Reading the interface of a minibinder for phosphopantetheine-binding protein

The target is phosphopantetheine-binding protein: MEDEIRAILNDSGVLGDAAWNIGSDVELRSLGVDSMQVVQILLEIERRLGIEVPDEKLVPETFRTIESIAAVVECVY

The starting binder has 72 residues: MSEAERRLERLKRDAARAGLRLNPSDEEIYRAAFSAKDPARQLRRMKRIVEMWGGGDAPAERIIDIAERILQ

Predicted complex (target, then binder):
């Protein structure tokens, strides 16, 4: 799942090519990801994977790192 | 012009009158939201994210508030 999340971060332009080189435990906030970029990431995940992330998972911890996003998506996917 | 496109154009106009600017990626997000099966729900989900992530990202919150008014 992490590779799919990295592909989304690359293709959306949120991280671009850096998506492939950033450690899965690096905090997205430390990379300057802002609130509308988090919205963009969520919507692109849902569109590409055909899922809906539950509202109770729309919390800061979900979007902290590539690893945390992948873990939540795997639970829903 | 589709209803989603009309709503997006109105959002851009109303935001500009409030001194707010949508970048191109945000325009696509709002276009998708206005095109959704339940646009009001999508805007509420977006607002939840903006509030939880930024806490003080007032421009993004203000634009979402304008978008919610457009749906009403």
């Amino acid at each position: 799942m992490e590779d799919e999340i990295r592909a989304i971060l690359n293709d959306s332009g949120v991280l671009g090519d850096a998506a492939w080189n950033i450690g899965s435990d690096v905090e997205l906030r430390s990379l300057g990801v802002d609130s509308m970029q988090v919205v963009q990431i969520l919507l692109e995940i849902e569109r590409r994977l055909g899922i809906e992330v539950p509202d109770e998972k729309l919390v800061p911890e979900t979007f902290r790192t590539i690893e945390s996003i992948a873990a939540v998506v795997e639970c829903v996917y | 012009m589709s209803e989603a496109e009309r709503r997006l154009e109105r959002l851009k106009r109303d935001a500009a009158r409030a001194g707010l600017r949508l970048n191109p990626s945000d325009e696509e997000i709002y276009r998708a939201a206005f095109s959704a099966k339940d646009p009001a729900r999508q805007l509420r989900r977006m607002k939840r994210i903006v509030e939880m992530w930024g806490g003080g990202d007032a421009p993004a919150e203000r634009i979402i508030d304008i978008a919610e008014r457009i749906l009403q």

The target's site is a hydrophobic surface including M36, V38, V39, L42, L43, L58, V59, P60 and F63, flanked by acidic E46, E52 and D55 and by polar R29, D34 and S35. The binder meets it mainly through helix 3, which includes positions 41 to 53. All structures and binding verdicts here are computed, with no experiment behind them. Each candidate adds mutations to the working design, the best binder so far.

Binder M52 touches target L58, V59, P60 and F63, while R7 (helix 1) and G55 (a loop) have no steady partners. Is the R7K/M52F/G55P candidate worse at binding than the start?

Prediction: No, it is about equivalent, and the start stays. F52 keeps the same neighbors and adds a backbone hydrogen bond to target R29, suggesting that phenylalanine can stand in for methionine.

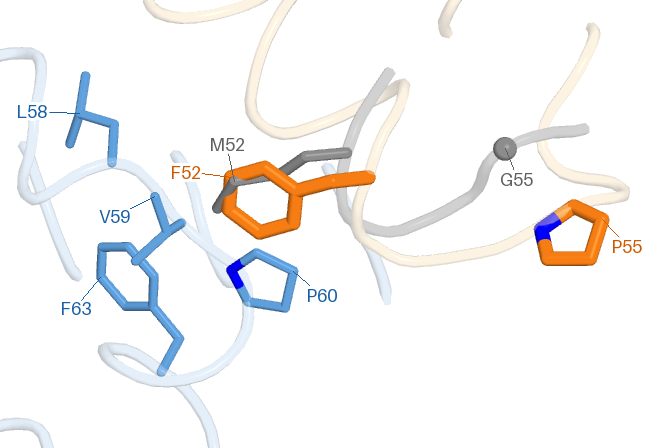
M52F and G55P with target L58, V59, P60 and F63; old side chains are gray, new ones orange and target residues blue. Here and below, any dashes link polar atoms that lie close in one sampled model; the text follows the consensus of the predictions, so the two can differ.

Binder M46 touches target V39, R48 touches target L58 and hydrogen-bonds to its backbone, and I49 meets target V38, V39 and L42. Should M46I/R48K/I49V be considered a downgrade?

Prediction: No, an upgrade, and it becomes the working design. I46 keeps its partner, K48 loses the hydrogen bond, and V49 trades target L42 for L58. Compact branched side chains may fit better, though no mutation is isolated.

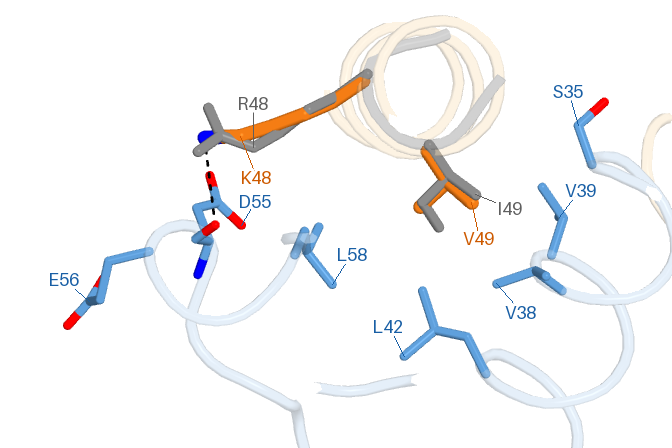
I49V and R48K with target V38, V39, L42 and L58.

Binder R41 forms salt bridges with target E52 and D55. R45 bridges target E46 and D55 and hydrogen-bonds to the V53 backbone, while M52 covers its hydrophobic patch. Does R41N/R45W/M52Q reduce affinity?

Prediction: Yes, affinity seems to fall sharply. Those bonds vanish, and Q52 touches only target P60. W45 finds hydrophobic partners, which apparently cannot compensate.

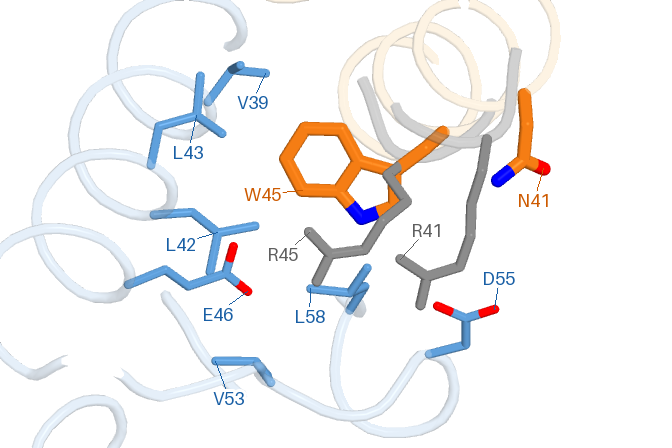
R45W and R41N with target L42, E46, V53 and D55.

Binder D26 (helix 2) and A60 (helix 4) both touch target M36, and R45 holds its salt bridges. Is D26S/R45K/A60L worse at binding than the working design?

Prediction: Yes, it is worse. L60 retains target M36, but S26 only grazes it. K45 bridges target E46 and E52 without the D55 or V53 bonds, so charge alone may not replace arginine.

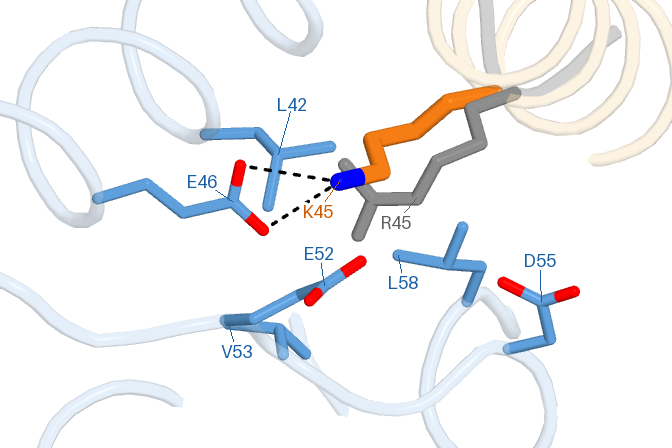
R45K with target E46, E52, V53 and D55.

Binder I46 and K48 touch target V39 and L58, respectively. W53 lies against target R29, D34, S35, V38 and F63, with hydrogen bonds to R29 and V33. Would I46V/K48F/W53F be a downgrade?

Prediction: Yes, a large one. V46 keeps its partner, F48 disengages, and F53 loses both hydrogen bonds. Phenylalanine's smaller ring lacks tryptophan's NH donor, which probably contributes.

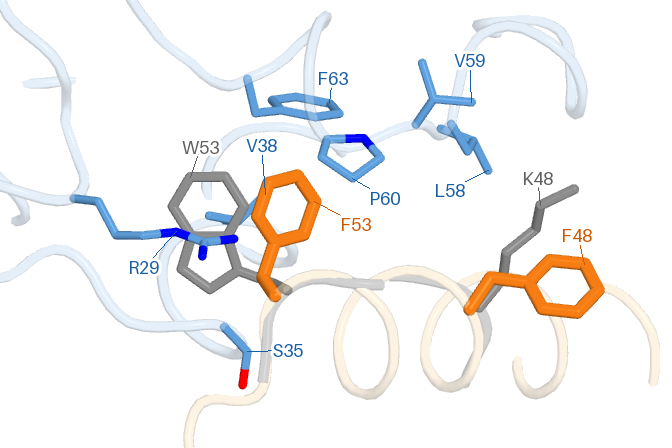
W53F and K48F with target R29, S35, V38, L58 and F63.

Binder P24 (helix 2) and R69 (helix 4) make no lasting contact, while K48 rests on target L58. Does P24E/K48R/R69E reduce affinity?

Prediction: No, affinity seems steady, and the working design stays. R48 keeps that contact and hydrogen-bonds to the target's D55 backbone. Either long, positive side chain appears acceptable.

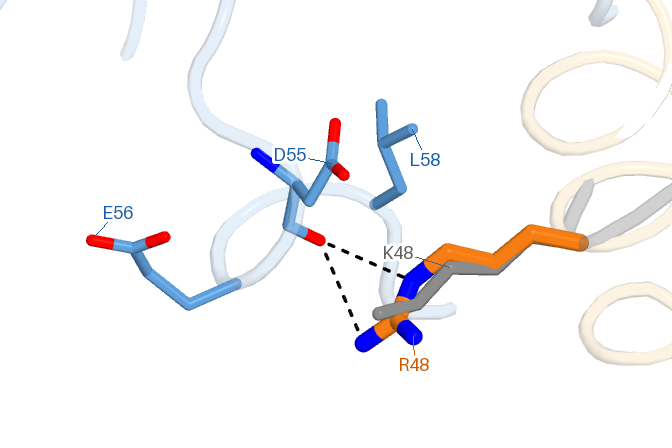
K48R with target D55, E56 and L58.

Binder Q42 (helix 3), E61 and I63 (both helix 4) have no steady target partners. Is Q42L/E61L/I63T worse at binding?

Prediction: No, it is better, and it becomes the working design. L42 brushes target L43, W53 gains target P60, and R41 loses its bridge to target D55. These small shifts do not clearly explain the gain.

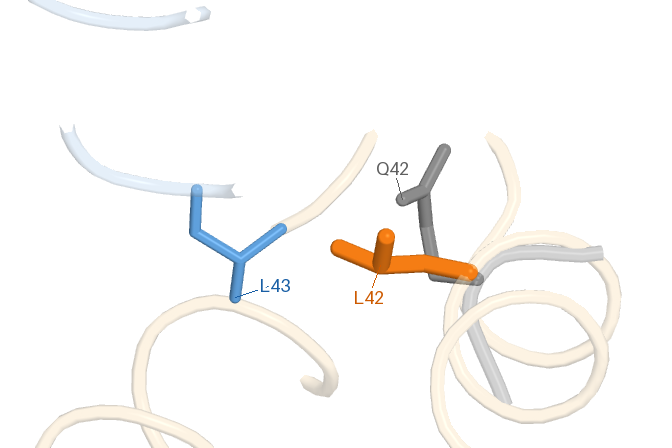
Q42L with target L43.

Binder D26 touches target M36, while M52 and W53 share target P60 and F63. Should D26M/M52W/W53Q count as a downgrade?

Prediction: Yes, a severe one. M26 hardly reaches its partner, W52 keeps only target V59 and P60, and Q53 only target S35 and V38. A tryptophan next door apparently cannot replace W53.

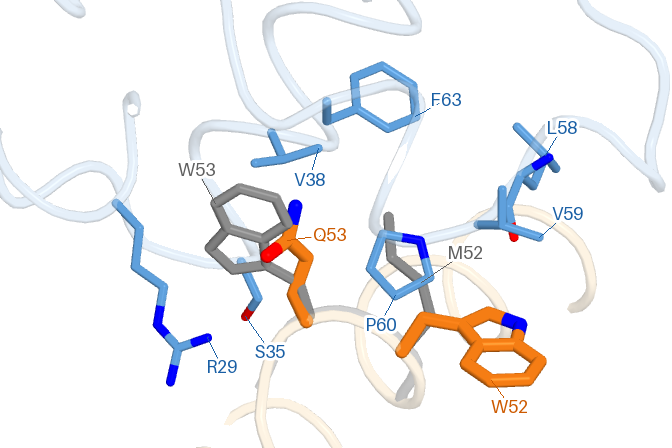
W53Q and M52W with target S35, V38, V59, P60 and F63.

Binder R45 bridges target E46 and D55, V49 meets target V38, V39 and L58, and loop residue D57 hydrogen-bonds to target S35. Does R45P/V49T/D57N lower affinity?

Prediction: Yes, affinity seems to drop steeply. N57 keeps its bond, but T49 loses target L58 and P45 forms no bridges. Proline may also distort helix 3.

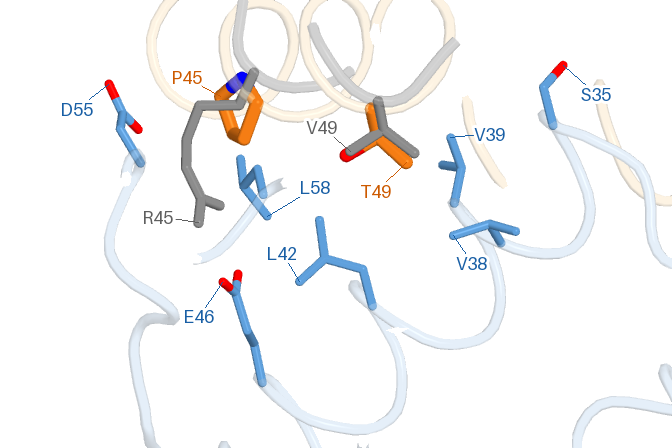
V49T and R45P with target V38, V39, E46, D55 and L58.

Binder R41 pairs with target E52, and D57 with target S35. K48 now engages the target's D55 backbone as well as L58. Is R41E/K48P/D57E worse at binding?

Prediction: Yes, far worse. E41 and P48 lose contact, and E57 only skims target S35. Repulsion from the target's acids and a proline within the helix are both plausible causes.

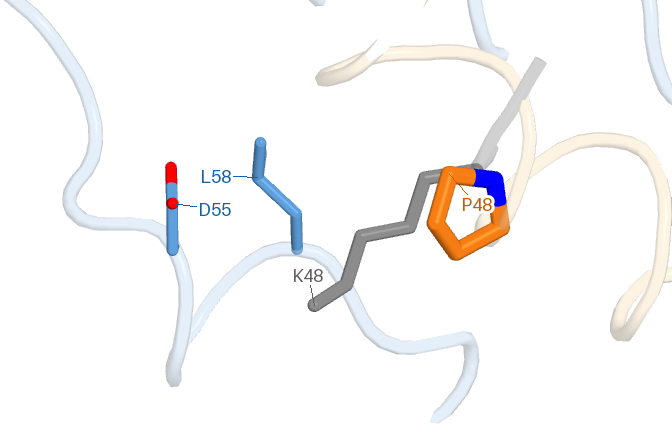
K48P with target D55 and L58.

Binder S25 (helix 2) grazes target Q40, K48 engages target D55 and L58, and W53 spans its broad patch. Would S25N/K48Y/W53K be a downgrade?

Prediction: Yes, a major one. N25 settles against target Q40, and Y48 keeps only target L58. K53 still bonds to the target's V33 backbone but loses R29, V38, P60 and F63, suggesting that tryptophan's ring surface matters too.

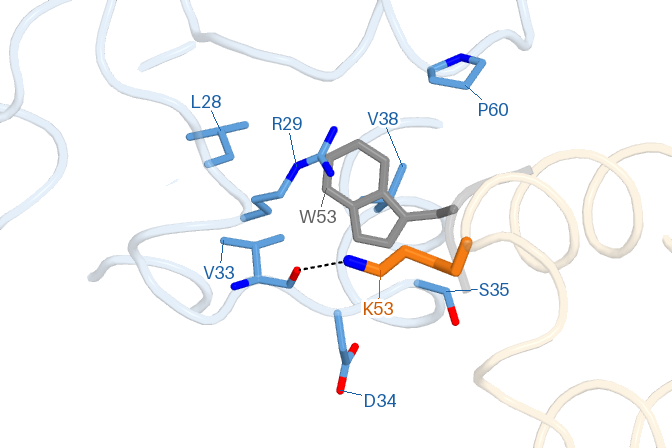
W53K with target R29, V33, D34, S35 and V38.

Binder R41 bridges target E52, while M52 and W53 together cover target L58, P60 and F63, among others. Does R41K/M52L/W53E reduce affinity?

Prediction: Yes, affinity seems to decrease greatly. K41 keeps its bridge, but L52 holds only target V59 and P60. E53 gains a salt bridge to target R29, probably a poor exchange for the lost packing.

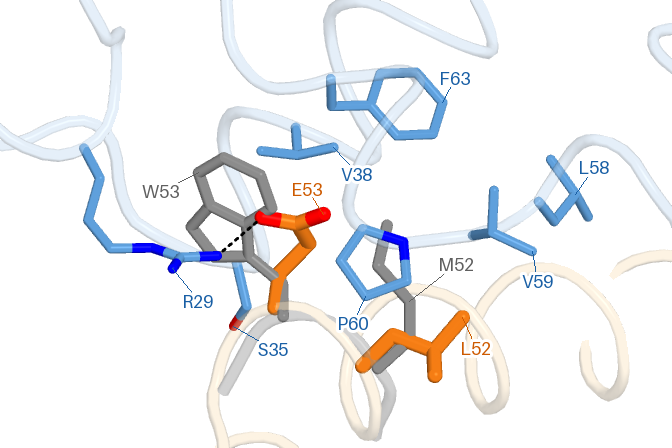
W53E and M52L with target R29, V38, L58, P60 and F63.

Binder R45 and K48 both engage target D55 and L58, and D57 bonds to target S35. Is R45A/K48S/D57L worse at binding?

Prediction: Yes, much worse. A45 barely reaches the target, S48 keeps only target L58, and L57 disengages. Binder R41 picks up target E46 and V53, apparently too little to offset the missing polar bonds.

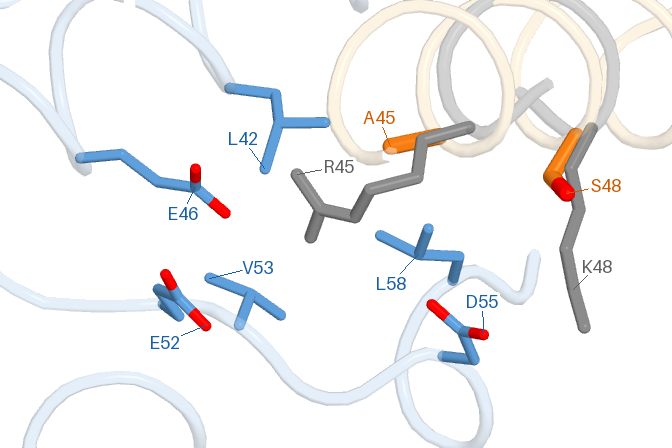
R45A and K48S with target E46, V53, D55 and L58.

Binder I29 (helix 2) lies against target M36, V39, Q40 and L43. R45 bridges target E46 and D55, and I46 touches target V39. Should I29L/R45K/I46L be considered a downgrade?

Prediction: Yes, a large one. Both leucines keep hydrophobic partners, but K45 bridges target E52 in place of D55, and binder K48 and D57 lose their hydrogen bonds. Side-chain shape may matter, though the contacts only partly explain so large a drop.

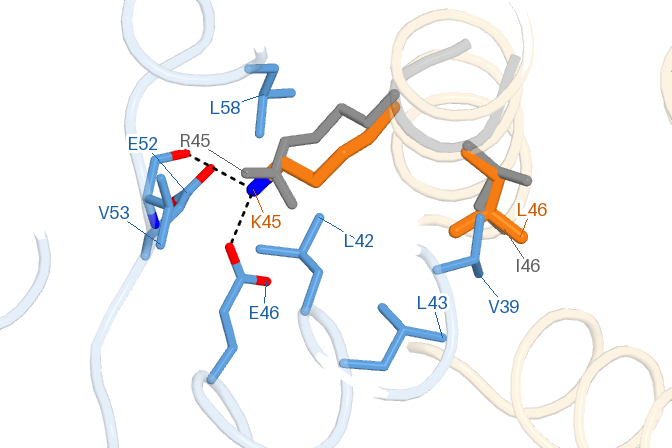
R45K and I46L with target V39, L43, E46 and E52.

Binder K48 engages target D55 and L58, M52 covers its hydrophobic patch, and A60 touches target M36. Does K48V/M52E/A60L reduce affinity?

Prediction: Yes, affinity seems to decrease. L60 keeps its partner, but V48 only brushes target L58 and E52 retains just target P60. A carboxylate probably suits this nonpolar patch poorly.

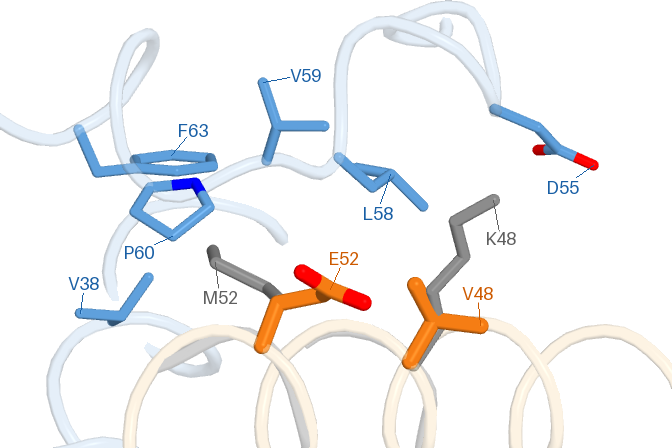
M52E and K48V with target D55, L58, V59, P60 and F63.

Binder D26 touches target M36, I46 touches target V39, and K48 bonds to the target's D55 backbone. Is D26A/I46F/K48H worse at binding?

Prediction: Yes, it is worse. A26 loses contact, F46 adds target L43, and H48 bonds to the target's L58 backbone instead. Binder R45 loses some packing, perhaps displaced by the new rings.

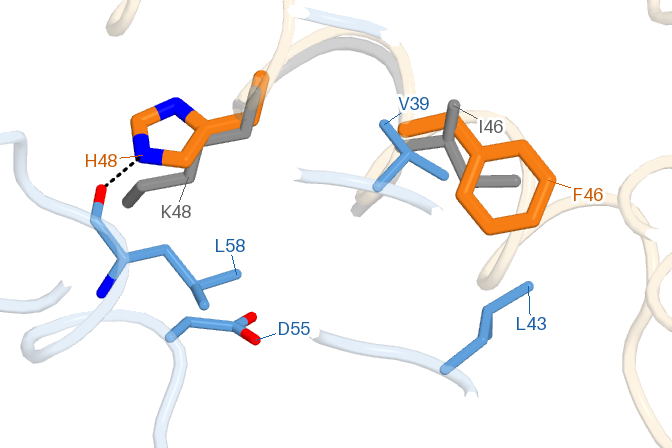
K48H and I46F with target V39, L43, D55 and L58.

The best design carries M46I, R48K, I49V, Q42L, E61L and I63T, and is predicted to bind better than the start, with a confidently modelled interface: MSEAERRLERLKRDAARAGLRLNPSDEEIYRAAFSAKDPARLLRRIKKVVEMWGGGDAPALRTIDIAERILQ

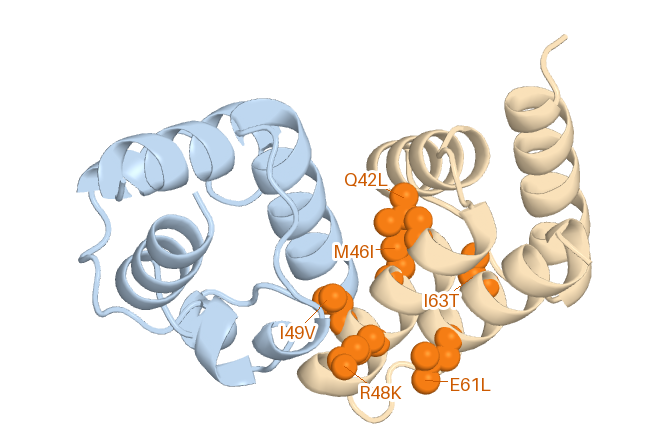
The final complex, with the target pale blue, the binder pale orange and side chains that differ from the start as orange spheres.

The predictions favor a binder anchored by tryptophan at 53, combining broad packing with a hydrogen bond to target V33, and arginine at 45, reaching target E46, D55 and the V53 backbone. Every candidate replacing either fares worse, although always alongside other mutations.

Around these anchors, they favor methionine or phenylalanine at binder position 52, lysine or arginine at 48, and branched hydrophobic residues at 29, 46 and 49 (isoleucine, isoleucine and valine) over target V39. Binder R41 and D57 supply polar contacts at the edges. They disfavor proline in helix 3, negative charge facing the target's acids, and polar replacements at 52 or 53.